Researcher: The target is a 4-vinyl reductase 4VR domain-containing protein from Anaerolineae.

Target sequence: MTSSSYEACWAQALVETLGEEAAQRFWSSLAPVEPHAIAVTLGQALERHFGRHAGLGVAVRVGQALFRHLPALHPRAADLPWRMLPVRQRVLQGLTWLLREITPALGLEARVDASGAGWSVEARWRVSGTPSATAPRCRLWQGFFQEALYWLTGRVYPVFLQTTQAEGEERCTFFVPAQPLY

Starting minibinder: MIFKAEKYYLFFLKQEEKIKKYFEKDIEKFKELKKLVKSVFEVKKKYEESGGKSKELARELLQKLNDFKAFIDSLDNEEEVKKILEEVYFKFLK

Predicted starting complex, target first:
């Protein structure tokens, strides 16, 4: 799937989150952006516009909306390969598939690992200059993974975010506990 | 009967004077915090009143919890107040 086919999904996520008029102004104010930079560019713009706190909350909502607008994930009558698995295996295989087949076109390079405590998704980016301590791009992905888990399981899972930075690299770890919220 | 939501909100209220001291120079931010915690409380209470099975209320609760956590994470170098607020946050997750 080419990178240009997903720009509409980002735009639709903004419309769902901000409303049509505000989303158009926000989207048009961005320079042309490669897929790998959309999340950081948008996250920083949201933080500047809404402030550090509200901007992070909006970023989470945009990430949730992005997942909902992915056409490749439209539920089909035909079964997905993991739907008959127990929940733990379904989450691992579903997230692995998503990270291999979908999210690279959206600008996320990440890997998922499982343990008895739950699942960890780790993403890393090269950064120039000082990365933001609030990691606004990772809030988008936090919201995205919350929706992904709801899609995979029908259950509401929290996604805990940890960020670190060192030597020109930003890392975001998304921890999903084995027990859903409800 | 006593809901978890009311128990956890009472915990926040008991900490309120201690928390307020960290916001002496930004009372509007303290008011924002109170709104956020109250919003979490109100949705959690509705969820519990519904019998704890409404997926729509559970999703709304997670949204309010995310807003509250984003507020906590946005606080610069205020580790003591962050610890208190994170405890409130994790109580409401239960």
């Amino acid at each position: 799937m080419t990178s240009s086919s997903y720009e509409a999904c980002w735009a639709q996520a903004l419309v769902e989150t901000l409303g049509e008029e505000a989303a158009q102004r926000f989207w048009s104010s961005l320079a042309p952006v490669e897929p790998h930079a959309i999340a950081v560019t948008l996250g920083q713009a949201l933080e500047r516009h809404f402030g550090r706190h509200a901007g992070l909350g909006v970023a989470v909502r945009v990430g949730q909306a992005l997942f909902r607008h992915l056409p490749a994930l439209h539920p089909r009558a035909a079964d997905l390969p993991w739907r008959m698995l127990p929940v733990r295996q379904r989450v691992l295989q579903g997230l692995t598939w998503l990270l291999r087949e979908i999210t690279p076109a959206l600008g996320l390079e990440a890997r998922v690992d499982a343990s008895g405590a739950g699942w960890s998704v780790e993403a890393r980016w090269r950064v120039s200059g000082t990365p933001s301590a609030t990691a606004p791009r990772c809030r988008l992905w936090q919201g995205f993974f919350q929706e992904a888990l709801y899609w995979l399981t029908g259950r509401v899972y929290p996604v805990f975010l940890q960020t670190t930075q060192a030597e020109g690299e930003e890392r975001c770890t998304f921890f999903v506990p084995a027990q859903p919220l409800y | 009967m006593i809901f978890k939501a009311e128990k956890y909100y009472l915990f926040f209220l008991k900490q309120e004077e201690k928390i307020k001291k960290y916001f002496e120079k930004d009372i509007e931010k303290f008011k924002e915090l109170k709104k956020l915690v109250k919003s979490v409380f109100e949705v959690k209470k509705k969820y519990e009143e519904s019998g704890g099975k409404s997926k729509e209320l559970a999703r709304e609760l997670l949204q309010k919890l995310n807003d509250f956590k984003a507020f906590i994470d946005s606080l610069d170098n205020e580790e003591e107040v962050k610890k208190i607020l994170e405890e409130v946050y994790f109580k409401f997750l239960k």

Modeller: All structures and outcomes here are computed predictions, not measurements.

Researcher: What does Y89M do in the binder's fourth helix?

Modeller: It is disfavored by the calculation. Tyr89 rests against target Phe160, whereas methionine finds no lasting partner. Binder Leu93 picks up target Pro158, but that apparently cannot replace the aromatic pairing.

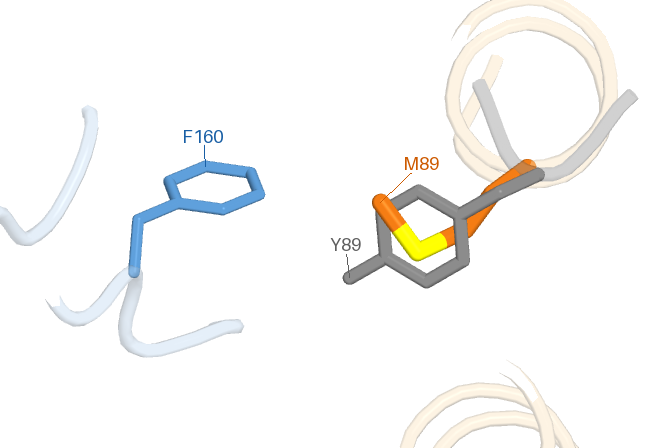
Y89M beside target Phe160, with the old side chain gray, the new one orange and target residues blue. These views use one predicted model apiece and draw its polar contacts as dashes; the discussion ignores those that don't recur across predictions.

Researcher: And Q63E with D67E, in the third helix?

Modeller: The calculation strongly disfavors the pair. Gln63 lies against target Arg61 and hydrogen-bonds to target Gln64, while Asp67 forms a salt bridge with that arginine. Glu63 keeps no stable contact, and Glu67 only grazes target His53. This candidate cannot separate their effects.

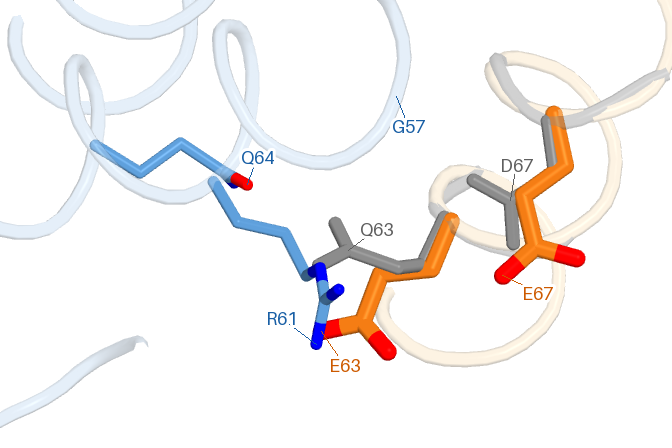
Q63E and D67E with target Gly57, Arg61 and Gln64.

Researcher: How does K55S fare, early in that helix?

Modeller: It is disfavored. Lys55 hydrogen-bonds to the backbone of target Gly154. Serine, probably too short to reach, merely brushes target Tyr150 and Val156.

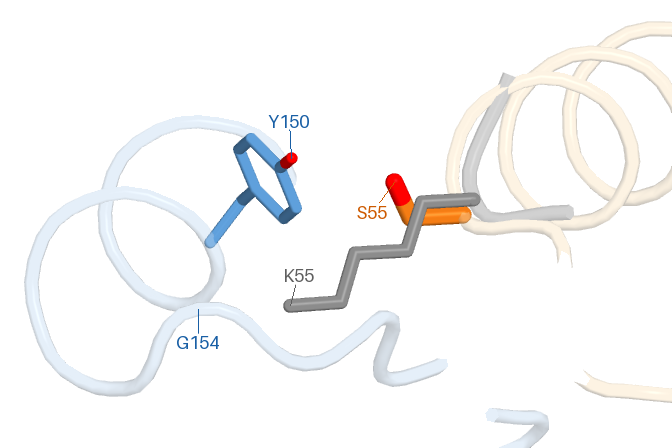
K55S with target Tyr150 and Gly154.

Researcher: What about A70V, farther along the helix?

Modeller: The calculation favors it, so it becomes the incumbent. Valine keeps alanine's contact with target Leu56 and also reaches target Arg139, while binder Arg59 gains packing against target Val156. The extra methyl groups plausibly fill spare room.

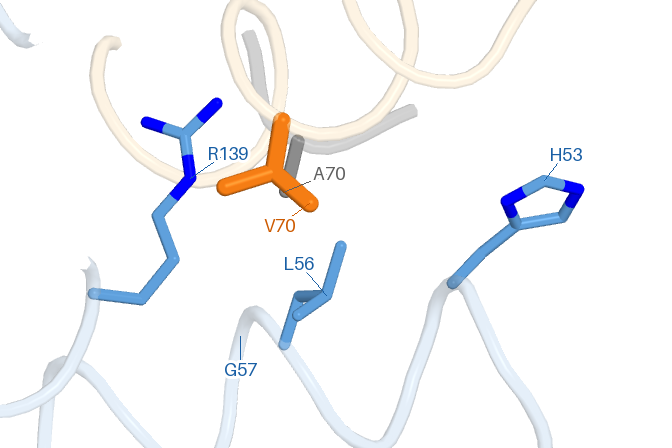
A70V with target His53, Leu56, Gly57 and Arg139.

Researcher: Suppose the incumbent takes G52W, in a loop, and L61F, in the third helix?

Modeller: That candidate is disfavored. Tryptophan skims target Tyr182 just as glycine does, and phenylalanine has less contact with target Leu181 than leucine. Binder Lys55 trades its backbone hydrogen bond for packing on target Tyr150, binder Phe90 leaves target Phe160, and binder Lys69 approaches the like-charged target Arg139. The added bulk may disturb the fit, though neither mutation can be singled out.

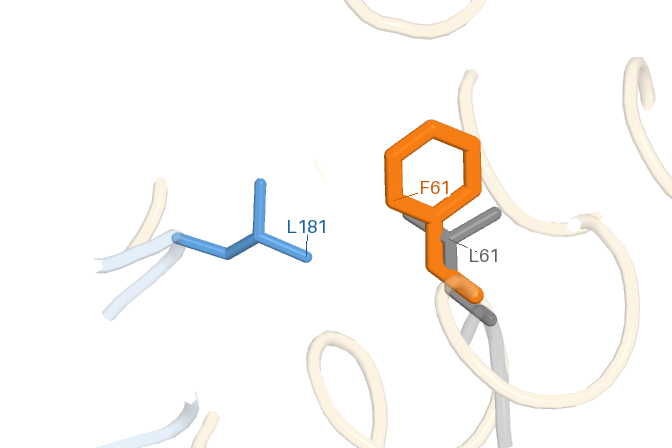
L61F beside target Leu181.

Researcher: What comes of Y47R in the second helix with L93F in the fourth?

Modeller: The calculation sees little difference, and the incumbent stays. Tyr47 lightly touches target Leu181 and Tyr182, whereas arginine hydrogen-bonds to the Leu181 backbone. Phe93 extends leucine's contact with target Phe160 to Pro158 and Leu181, and binder Lys55 meets target Tyr150. These gains do not explain the flat outcome.

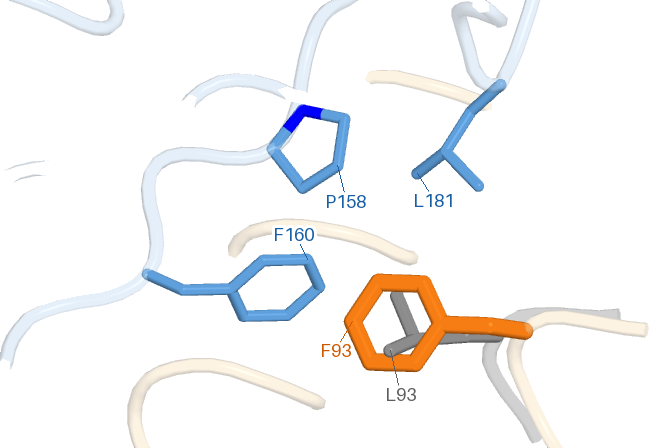
L93F with target Pro158, Phe160 and Leu181.

Researcher: And G52Y alone?

Modeller: It is neither favored nor disfavored, and is not kept. Like glycine, tyrosine hardly meets target Tyr182, although binder Tyr47 gains a hydrogen bond to the backbone of target Leu181. This loop position seems to tolerate a ring without profiting from it.

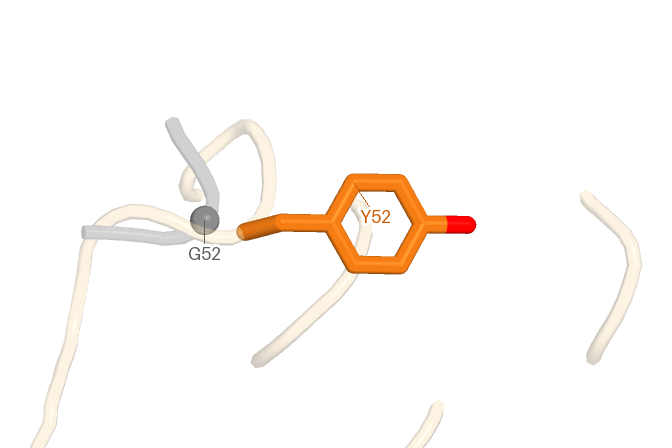
G52Y, with no target residue near enough to be drawn.

Researcher: How about A58E and R59L, neighbors in the third helix?

Modeller: They are heavily disfavored by the calculation. Ala58 sits against target Val156 and Tyr182. Arg59, though near target Arg68, forms a salt bridge with target Glu147 and lies along Tyr150 and Val156. The candidate cannot be placed reliably, so its contacts are unknown. A charge on a greasy patch or the loss of the bridge could be responsible.

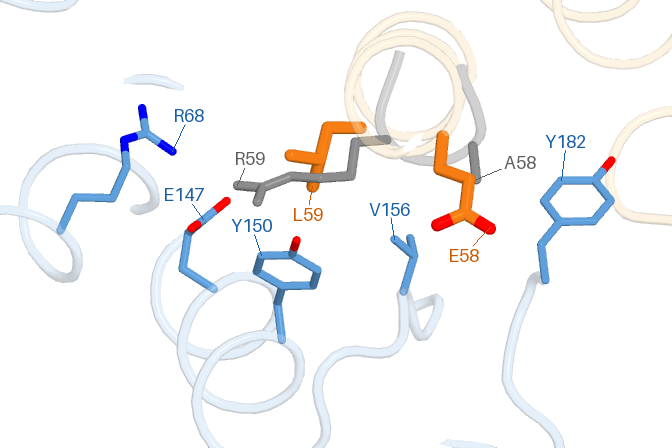
A58E and R59L with target Arg68, Glu147, Tyr150, Val156 and Tyr182.

Researcher: What happens with L62S and Q63Y, one turn on?

Modeller: This pair is strongly disfavored. Leu62 nestles among target Gln146, Val156, Pro158 and Leu181, a patch serine scarcely reaches. Tyr63 replaces glutamine's hydrogen bond to target Gln64 with packing there and hydrogen bonds to target Arg68 and Glu147. Binder Lys55 loses its backbone bond. I suspect the lost leucine outweighs the gains, but neither mutation is isolated.

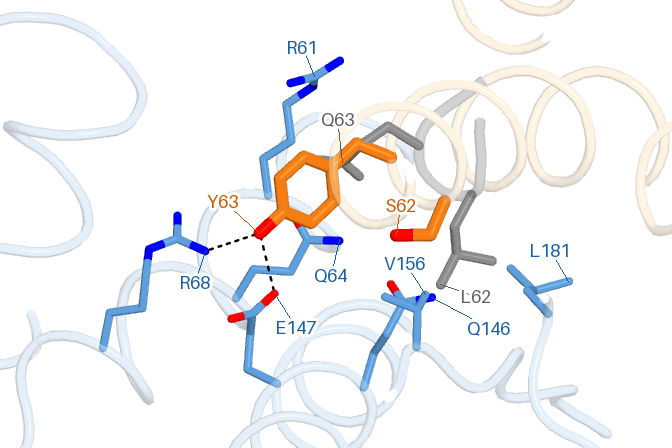
L62S and Q63Y with target Arg61, Gln64, Arg68, Gln146, Glu147, Val156 and Leu181.

Researcher: And A58L by itself?

Modeller: It is favored by the calculation and joins A70V in the incumbent. Leucine keeps alanine's contact with target Val156 and exchanges target Tyr182 for Leu181. A larger hydrocarbon side chain probably covers this nonpolar surface better.

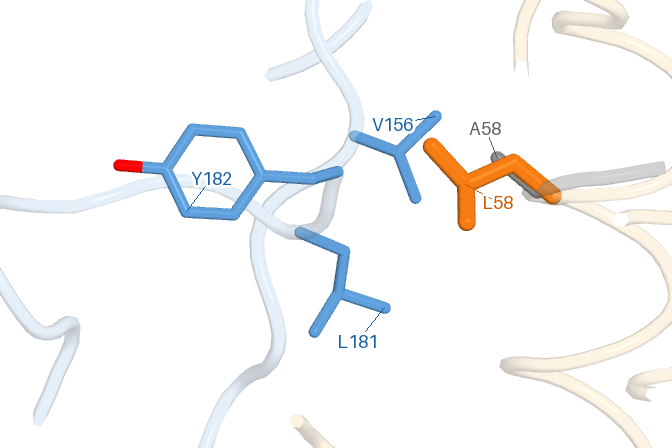
A58L with target Val156, Leu181 and Tyr182.

Researcher: What does D67E do alone?

Modeller: The calculation disfavors it sharply. Asp67 pairs with target Arg61, but with glutamate no dependable binding arrangement emerges. The charge is unchanged, so the extra methylene likely spoils a tight geometry. This mutation may also suffice to explain the earlier result with Q63E.

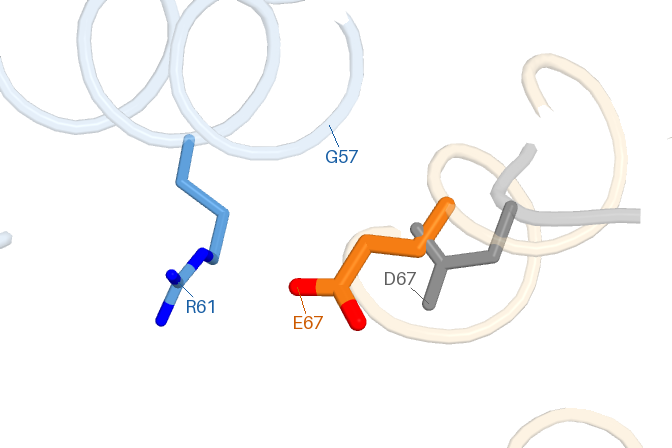
D67E with target Gly57 and Arg61.

Researcher: How do K29D, in the second helix, and S74V, in the third, turn out?

Modeller: Together they are favored, and both enter the incumbent. Neither lysine nor aspartate at 29 holds a target contact. Ser74 only brushes target His53, whereas valine settles against target Arg52, His53 and Thr134. Binder Glu32 loses its hydrogen bond to that histidine. Valine's packing is the likelier cause, though the credit cannot be divided.

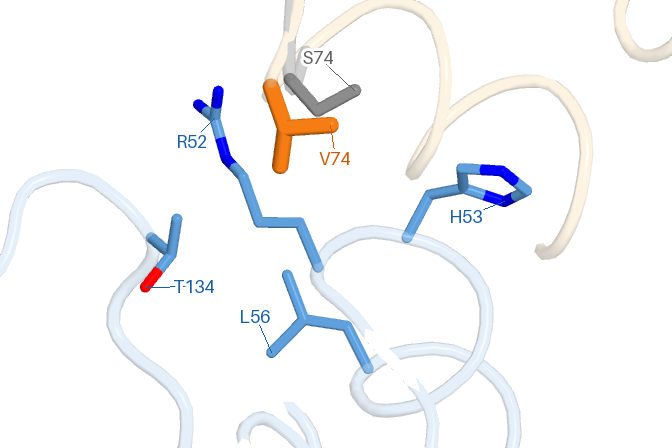
S74V with target Arg52, His53, Leu56 and Thr134.

Researcher: What about V70E with D73Y, late in the third helix?

Modeller: The calculation strongly disfavors them. In the incumbent, Val70 fits against target His53, Leu56 and Arg139, and Asp73 forms a salt bridge with that arginine. The candidate has no trustworthy placement. Burying a carboxylate and removing the bridge are both plausible costs.

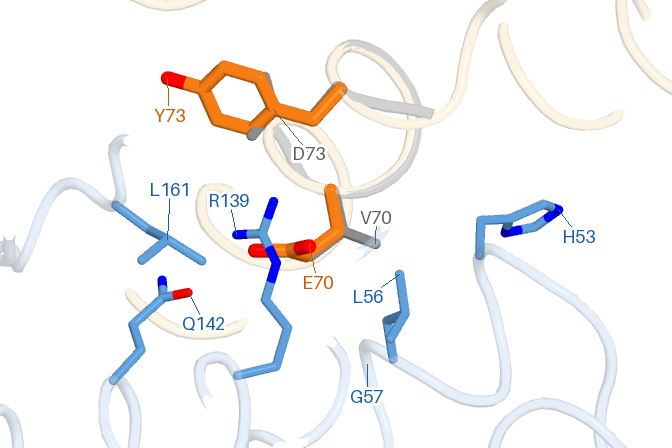
V70E and D73Y laid onto the earlier design's pose, with target His53, Leu56, Gly57, Arg139, Gln142 and Leu161.

Researcher: And E32T, in the second helix?

Modeller: It leaves the outcome about level, so the incumbent stands. Glu32 leans on target His53, while the shorter threonine just grazes it, suggesting that this contact contributes little.

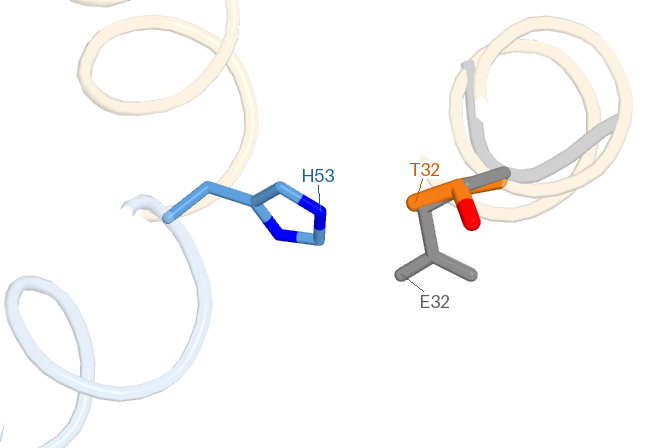
E32T beside target His53.

Researcher: How does L62M compare, in the middle of the third helix?

Modeller: The calculation has no clear preference, and leucine stays. Methionine covers the same target Gln146, Val156, Pro158 and Leu181. Binder Leu61 gains target Leu181 and binder Asn66 gains target Val60, without evident benefit. The site appears to accept either hydrophobic side chain.

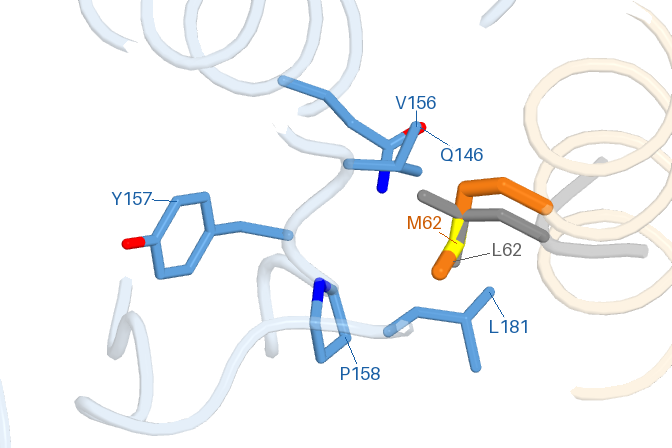
L62M with target Gln146, Val156, Tyr157, Pro158 and Leu181.

Researcher: What does D73H do?

Modeller: It is strongly disfavored. The salt bridge to target Arg139 disappears and the binder shifts, with His73 lying against target Phe160 and binder Val74 leaving target Thr134. The negative charge probably holds this end of the helix in place, which also fits the result for the pair containing D73Y.

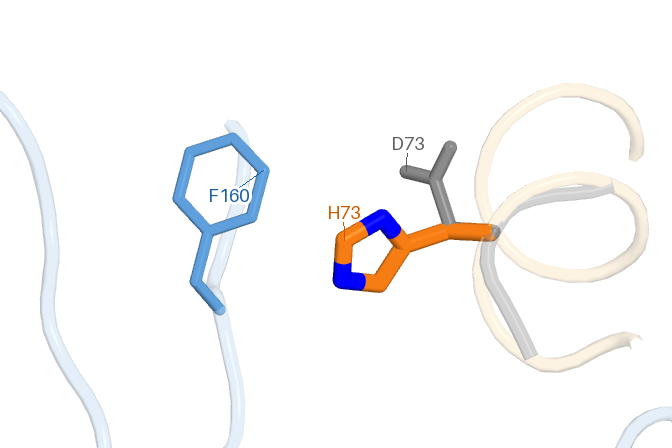
D73H with target Phe160, the old binder laid onto the new pose.

Researcher: Which design comes out best overall?

Modeller: The one carrying K29D, A58L, A70V and S74V. The calculation favors it greatly over the start, and its predicted interface is confident.

Final sequence: MIFKAEKYYLFFLKQEEKIKKYFEKDIEDFKELKKLVKSVFEVKKKYEESGGKSKELLRELLQKLNDFKVFIDVLDNEEEVKKILEEVYFKFLK

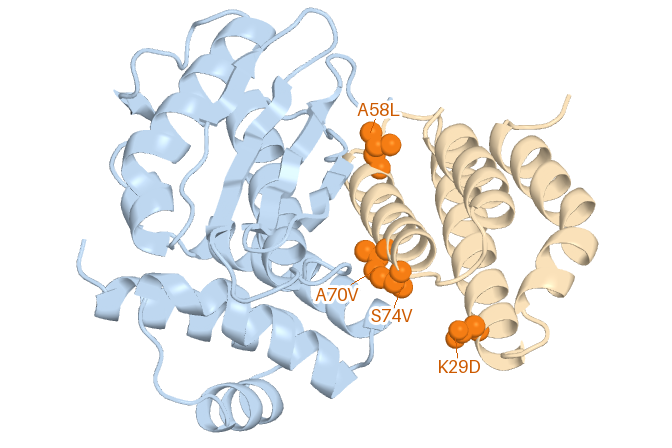
The final complex, target pale blue and binder pale orange, with side chains that differ from the start as orange spheres.

Researcher: So what does this target want from a binder?

Modeller: The predictions favor a third helix that combines hydrophobic packing with precisely placed charges. They favor leucine at 58 and leucine or methionine at 62 against target Val156 and Leu181, and valine at 70 against target Leu56. Valine at 74, beside target His53, also looks suitable, though it is seen only with K29D.

They favor aspartate at 67 for target Arg61 and at 73 for target Arg139, lysine at 55 for the target's Gly154 backbone, and tyrosine at 89 for target Phe160. Binder Arg59 and Gln63, facing target Glu147 and Gln64, seem worth keeping, on evidence from paired mutations only.

Avoid lengthening Asp67, removing the charge at 73, shortening Lys55 or losing the ring at 89. Less certainly, avoid glutamate at 58 or 70 and serine at 62. Extra contacts around the edge, at 47 and 93, bring no predicted gain together.